# Side-chain changes in a minibinder against adenosine deaminase

The target was adenosine deaminase from Solobacterium sp.

Target sequence: MPLKNFAPIFALATKLGLPFTCHAGDSQGPDTVRDAMDFGAKRIGHGHHIADDEALCRRAVRDGVTLEICPTSNIQCQSQPSYAAHPAKRLLVAGLRVTINTDNMILSGIDLDIEYDHCLNDMGFSRADLVKMLHYSADAAFVSETERQALHAKIDAAQ

Starting binder sequence: SEEEREKERKARRVLRKAFKEQIKKAKEAGDEDAVKELENVQQFFSIVSFSLEGTLKLLEELAEEFGQPESFQPLTEAYWNAIN

A model of the two together, with the target as the first chain:
């Protein structure tokens, strides 16, 4: 379903000042990520196919767009062939705000610790990369500024 | 928190069920405009996520904005009950 069909609803959400996450770029190409960004999304659920469009990646860096990537779900749904081929590390190196998430723990049969193990062992992330992504997650969280600062402090203390 | 995650899961299930019920009613009434708007909003929520309060506020405003309060009011009531 093209995102343009929802234009009045996106406009209403913007008018009301409501932050949101839009799923895009999971099973479809980078054009769906572009459309979500055009409609005001600062958080993209999945979004890994943005890697196929270098200009769009540069725009996402400039605009501070966060990608909520679910590596195991992407492989189980055949959106990516393997952890090693997954573009998440490359996107982080390019400057995008990459975060690691689970899509649905019941459906995926996986928790966040297992995803981070795949990041370290199979996707080329360093521990410093994980810390950076945790800070990006805290930046993007739907929480108060006080709670956000507490999250950042917890991340720093755990190093 | 796990309590908030469970609340969110419940609210999503309730809203999904409420959309199905209202779309069925609109189809039985032959109200093609209501079916189209309800299906469009249902599809929107399948790919876009808000906070619990954001979802409620959007549902309330959609009822007013689209001029179909009878079709959308039950969605808002079901969602409100699920989060309160």
């Amino acid at each position: 379903m093209p995102l343009k069909n929802f234009a009045p609803i996106f406009a209403l959400a913007t008018k009301l000042g409501l932050p949101f996450t839009c799923h895009a770029g999971d099973s479809q190409g980078p054009d769906t990520v572009r459309d979500a960004m055009d409609f005001g999304a600062k958080r993209i659920g999945h979004g890994h196919h943005i890697a196929d469009d270098e200009a769009l990646c540069r725009r996402a860096v400039r605009d501070g767009v966060t990608l909520e990537i679910c590596p195991t779900s992407n492989i189980q749904c055949q959106s990516q062939p393997s952890y090693a081929a997954h573009p998440a590390k490359r996107l982080l190196v390019a400057g995008l705000r990459v975060t690691i998430n689970t899509d649905n723990m019941i459906l995926s049969g996986i928790d966040l610790d297992i995803e981070y193990d795949h990041c370290l062992n199979d996707m080329g992330f360093s521990r410093a990369d994980l810390v950076k992504m945790l800070h990006y997650s805290a930046d993007a969280a739907f929480v108060s500024e006080t709670e956000r600062q507490a999250l950042h402090a917890k991340i720093d203390a755990a190093q | 928190s796990e309590e908030e995650r469970e609340k969110e899961r419940k609210a999503r299930r309730v809203l999904r069920k409420a959309f199905k019920e209202q779309i069925k009613k609109a189809k039985e009434a032959g109200d093609e405009d209501a079916v189209k708007e309800l299906e469009n909003v249902q599809q929107f929520f399948s790919i876009v996520s808000f906070s619990l309060e954001g979802t409620l506020k959007l549902l309330e405003e959609l009822a007013e904005e689209f001029g179909q309060p009878e079709s959308f009011q039950p969605l808002t009531e079901a969602y409100w009950n699920a989060i309160n």

All structures and binding outcomes described here were predicted by computation, and none was measured.

## Round 1: F44→A and L62→F

With F44→A in the binder's helix 2 and L62→F in helix 3, the modelled interface deteriorated sharply relative to the starting design, which remained the baseline. F44 had rested against target F6, I9 and F10, and L62 against target I9 and L12. The variant could not be placed reliably on the target. Removing one aromatic ring may have left a hydrophobic gap, and adding another may have crowded its neighbours.

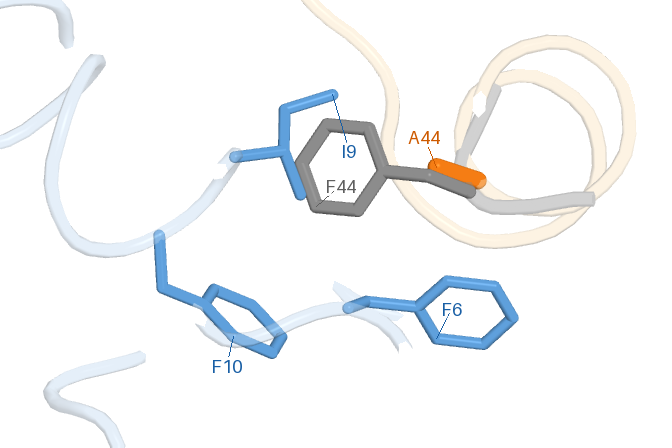
F44→A beside target F6, I9 and F10, with the old side chain gray, the new one orange and target residues blue. Each close-up shows one of several predicted models, with close polar atoms joined by dashes; the text goes by what most predictions agree on, which may be fewer bonds.

## Round 2: E37→Q and N40→L

The helix 2 changes E37→Q and N40→L were predicted to be advantageous. Binder position 37 made no lasting target contact in either form. N40 had touched target F6 and hydrogen-bonded to the backbone of target N5; leucine gave up that bond but lay against N5, F6 and I9. Broader nonpolar contact plausibly outweighed the lost bond, although the leucine was not tested alone. Both changes entered the baseline.

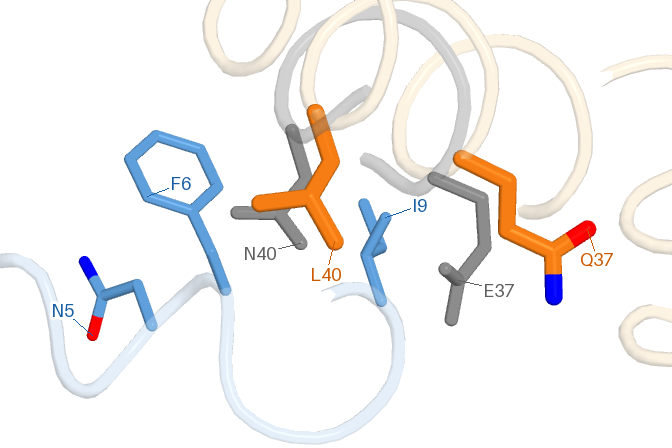
N40→L and E37→Q, shown with target N5, F6 and I9.

## Round 3: E8→L and F44→M

Combining E8→L in helix 1 with F44→M made the modelled interaction much weaker, and neither was kept. Binder position 8 stayed out of the interface. Methionine still reached target F6 and I9 but missed F10, while contact with I9 passed from binder L62 to L58. A flexible chain, though hydrophobic, probably could not reproduce the fit of a broad, rigid ring.

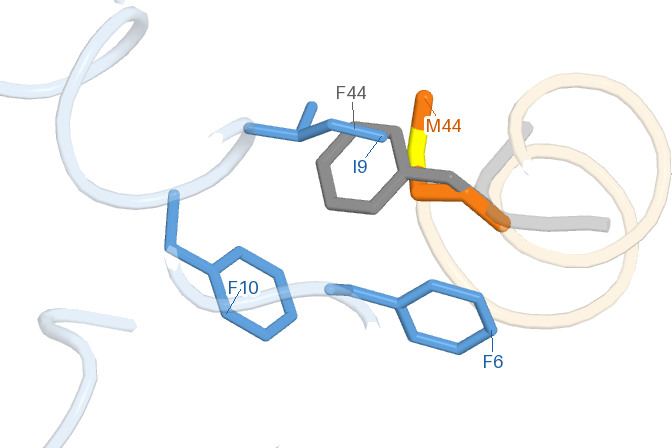
F44→M, shown with target F6, I9 and F10.

## Round 4: R5→Q and E65→D

R5→Q in helix 1 and E65→D in helix 3 were predicted to be tolerated, with no clear gain or loss. Neither residue at binder position 5 engaged the target. E65 had leaned on target L12, which the shorter aspartate only grazed, suggesting that this contact contributed little. The baseline was unchanged.

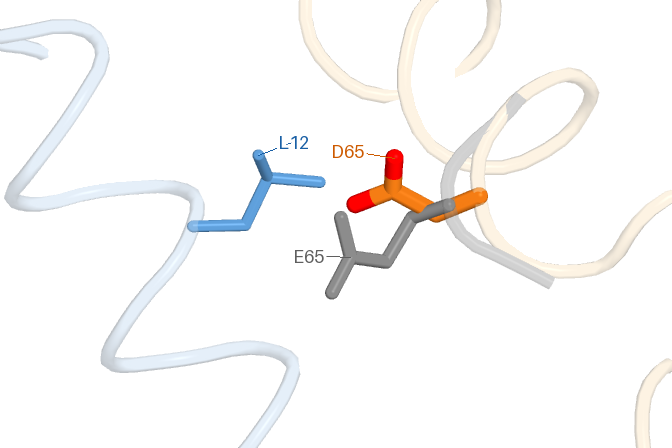
E65→D, shown with target L12.

## Round 5: L58→F and E61→Q

The variant carrying L58→F and E61→Q, both in helix 3, was predicted to bind worse and was set aside. L58 had contacted target L12, whereas phenylalanine also reached I9, A13 and L18. Glutamine preserved the contacts of E61 with target L12 and L16. Elsewhere, binder L40 lost target N5 and binder L62 lost target I9, so the larger ring may have gained its contacts at the expense of the surrounding fit.

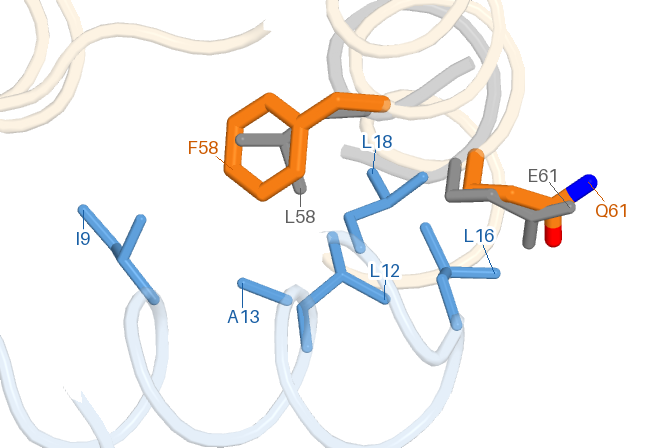
L58→F and E61→Q, shown with target I9, L12, A13, L16 and L18.

## Round 6: R9→I and L58→T

After R9→I in helix 1 and L58→T in helix 3, the modelled interface deteriorated. The new isoleucine met target M105, where arginine had had no consistent partner. Threonine, however, only skimmed target L12 and L18, in place of leucine's firm contact with L12. A shorter, more polar side chain probably covered this hydrophobic patch less well. Neither change was carried forward.

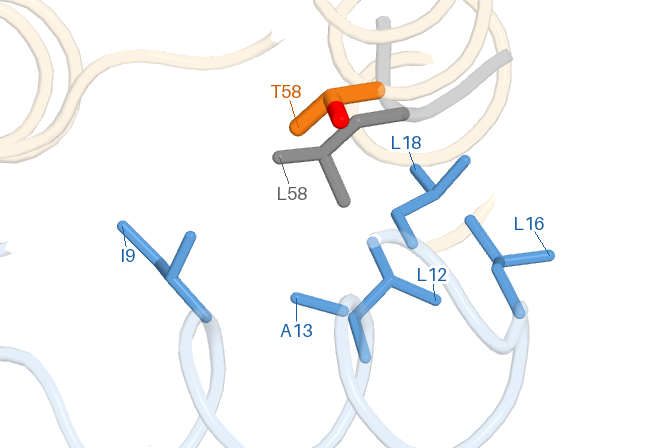
L58→T, shown with target I9, L12, A13, L16 and L18.

## Round 7: F44→Q and E61→D

Together, F44→Q and E61→D were predicted to be severely damaging, and the baseline stood. No dependable arrangement of the complex emerged, so the new contacts were unknown. A polar amide was presumably a poor substitute for the ring against target F6, I9 and F10. Shortening binder E61 may also have cost contact with target L12 and L16.

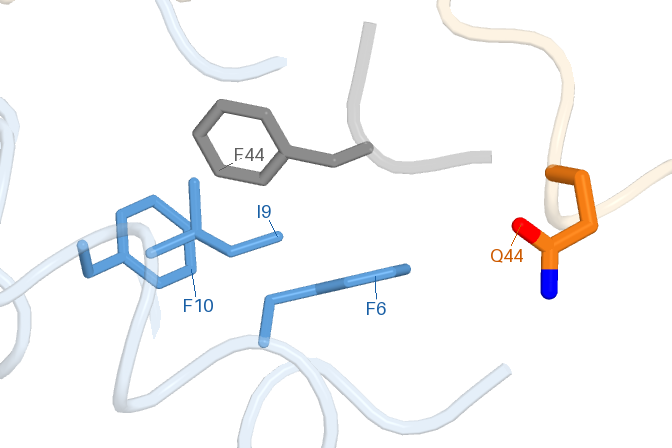
F44→Q laid onto the earlier design's pose, with target F6, I9 and F10.

## Round 8: E2→R and K25→L

When E2→R and K25→L were introduced into helix 1, the modelled interface improved. Neither binder position held a persistent contact with the target before or after, so direct contacts did not explain the gain, and it could not be assigned to either change. Both joined E37→Q and N40→L in the baseline.

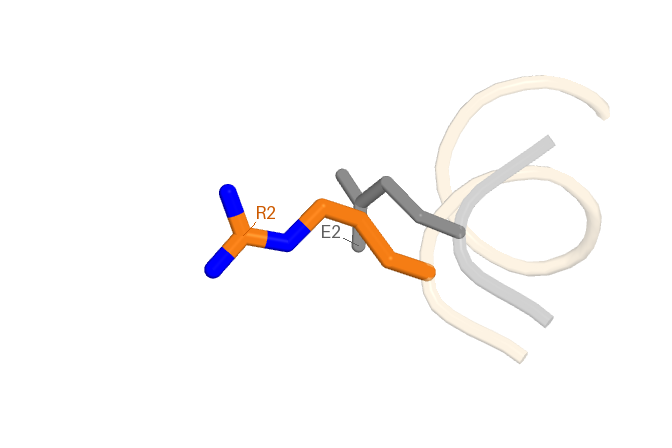
E2→R, with no target residue near enough to be drawn.

## Round 9: Q43→A and S51→P

Pairing Q43→A in helix 2 with S51→P in the following loop weakened the modelled interaction, and both were dropped. Alanine retained the contacts of Q43 with target M1 and F6. Proline kept the serine's contact with target F142 and added P19. With no partner lost, the contacts gave no obvious cause, although proline's restricted backbone may have strained the binder loop.

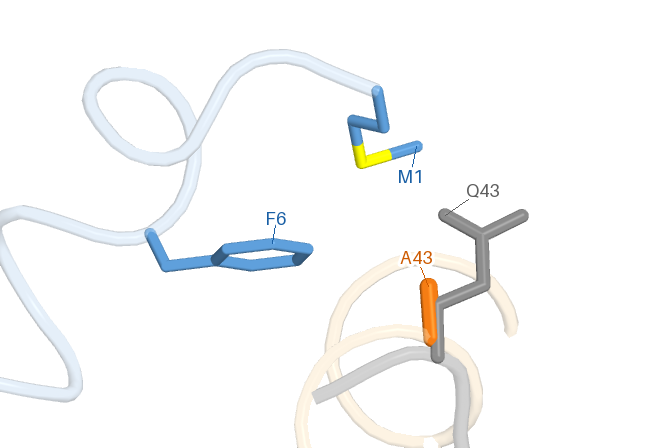
Q43→A, shown with target M1 and F6.

## Round 10: S51→P and E77→K

A design with S51→P and the helix 4 change E77→K was predicted to bind worse than the baseline, which was retained. Binder position 77 had no regular target partner with either charge. Proline again added target P19 to F142, while binder L40 lost its contact with target N5. The repeated decline pointed tentatively to the shared proline.

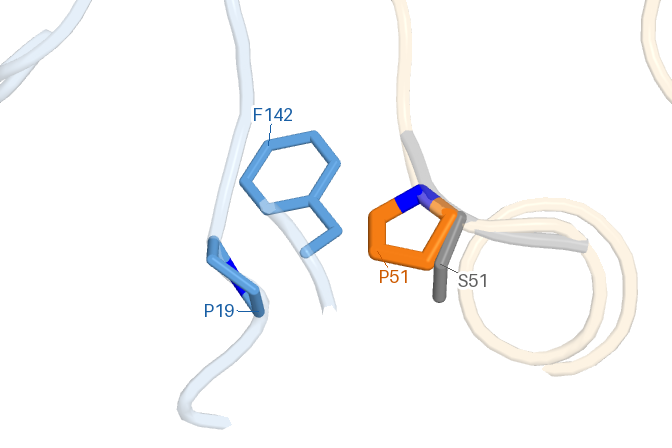
S51→P, shown with target P19 and F142.

## Round 11: Q42→L and S51→P

Q42→L in helix 2, combined with S51→P, was predicted to be damaging, and the pair was not adopted. Binder position 42 remained outside the interface, and proline touched target P19 and F142 as before. Its ring may have distorted the adjacent stretch of the binder, where I47 and S49 formed backbone hydrogen bonds with target H23 and T21, respectively.

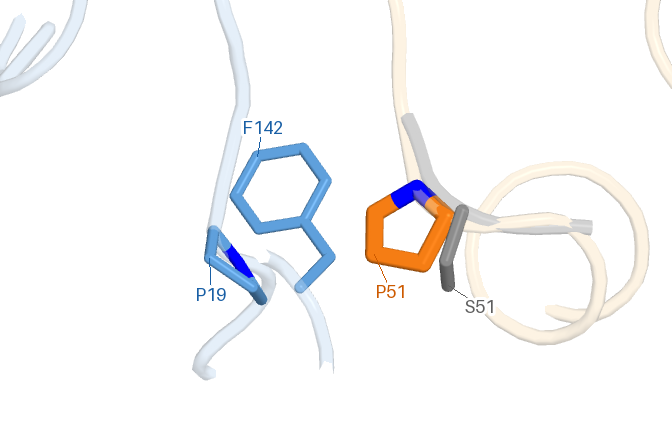
S51→P beside target P19 and F142.

## Round 12: E8→S and Q43→A

With E8→S and Q43→A, the modelled interaction was about as strong as before, and the baseline was kept. Binder position 8 again lacked a stable contact, and alanine met target M1 and F6 as glutamine had. The amide of Q43 therefore appeared dispensable, making S51→P the likelier cause of the decline in round 9.

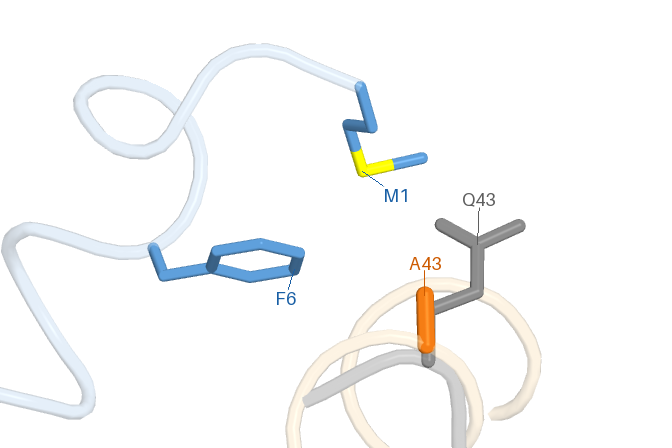
Q43→A beside target M1 and F6.

## Round 13: F44→K and E65→M

The binder bearing F44→K and E65→M was predicted to bind far worse and was discarded. Its position on the target could not be established with confidence. Binder E65 had only brushed target L12 in this baseline, so the more probable cause was replacing the ring against target F6, I9 and F10 with a charged group, which is costly to bury.

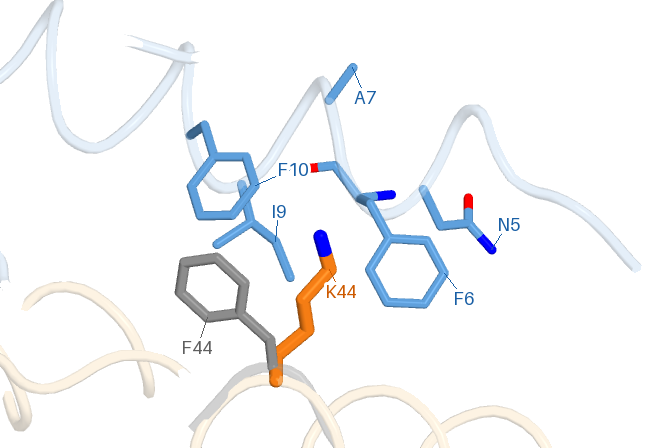
F44→K, shown with target N5, F6, A7, I9 and F10.

## Round 14: F44→I and F66→M

Following F44→I and the helix 3 change F66→M, the modelled interface deteriorated greatly, and neither was retained. Isoleucine still touched target F6, I9 and F10, and methionine settled against I9, which binder F66 had scarcely reached. Binder L58 gained target L18, but binder Q43 lost target M1 and binder L62 lost target I9. Reaching the same partners was apparently insufficient: with the earlier replacements of F44, this suggested that the ring's size and flat shape mattered.

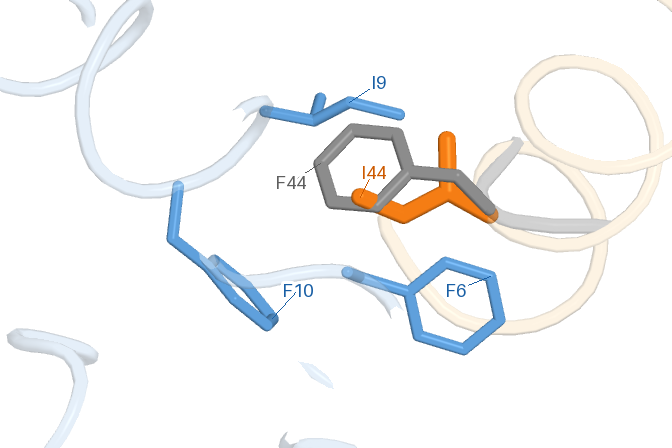
F44→I, shown with target F6, I9 and F10.

## Round 15: L40→A and V48→I

L40→A in helix 2 and V48→I in the loop left the modelled interaction far weaker, so the baseline held. L40 had spanned target M1, N5, F6 and I9, whereas alanine made only marginal contact with F6 and I9. Isoleucine preserved valine's contacts with target F10, F20 and C22. Loss of the leucine was the simpler explanation and agreed with round 2, though crowding at binder position 48 could not be excluded.

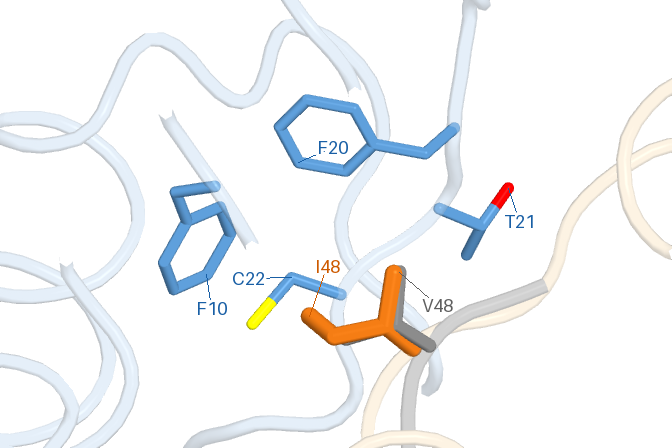
V48→I, shown with target F10, F20, T21 and C22.

## Round 16: I47→M and L58→F

I47→M at the end of helix 2, together with L58→F, gave a design predicted to bind worse, and it was not taken forward. Methionine kept contact with target F6 and added L3; the backbone-to-backbone hydrogen bond with target H23 survived, but a further hydrogen bond to H23 disappeared. Phenylalanine again spread from target L12 to I9, A13 and L18, while binder L62 lost target I9. This echoed round 5 and was consistent with crowding at binder position 58.

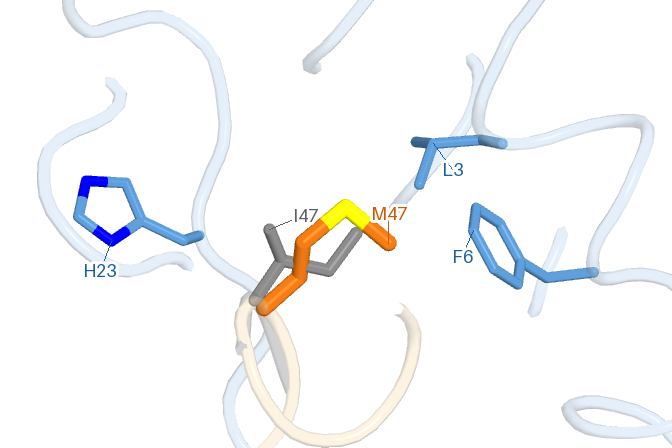
I47→M, shown with target L3, F6 and H23.

## The resulting design

The best design was the baseline established in round 8, carrying E2→R, K25→L, E37→Q and N40→L. It was predicted to bind far better than the starting design, and its interface was modelled with confidence.

Final binder sequence: SREEREKERKARRVLRKAFKEQIKLAKEAGDEDAVKQLELVQQFFSIVSFSLEGTLKLLEELAEEFGQPESFQPLTEAYWNAIN

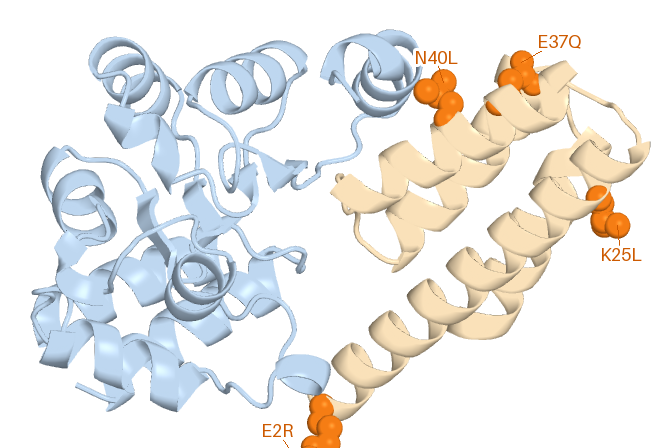
The whole final complex, with the target pale blue, the binder pale orange and side chains that differ from the start as orange spheres.

## What the predictions favored

The predictions favored close hydrophobic coverage of the target helix bearing F6, I9 and F10. At binder position 44 this meant phenylalanine: every replacement, whether small, aliphatic, polar or charged, accompanied a large predicted loss, although none was made alone. At position 40, designs with leucine fared better than those with asparagine or alanine. On helix 3, leucine appeared to be the suitable size at position 58, where it joined L62 and E61 against target L12.

In the final model, binder V48 and F50 supplied nonpolar contact around target F20, while I47 and S49 paired with the backbone of the target strand at H23 and T21. The binder's Q43 and E65 seemed less demanding and tolerated shorter side chains.

The predictions thus favored keeping binder L40, F44 and L58 and preserving the backbone pairing. They argued against proline at position 51 and against either an aromatic or a small polar residue at position 58, even where the new side chain reached more of the target.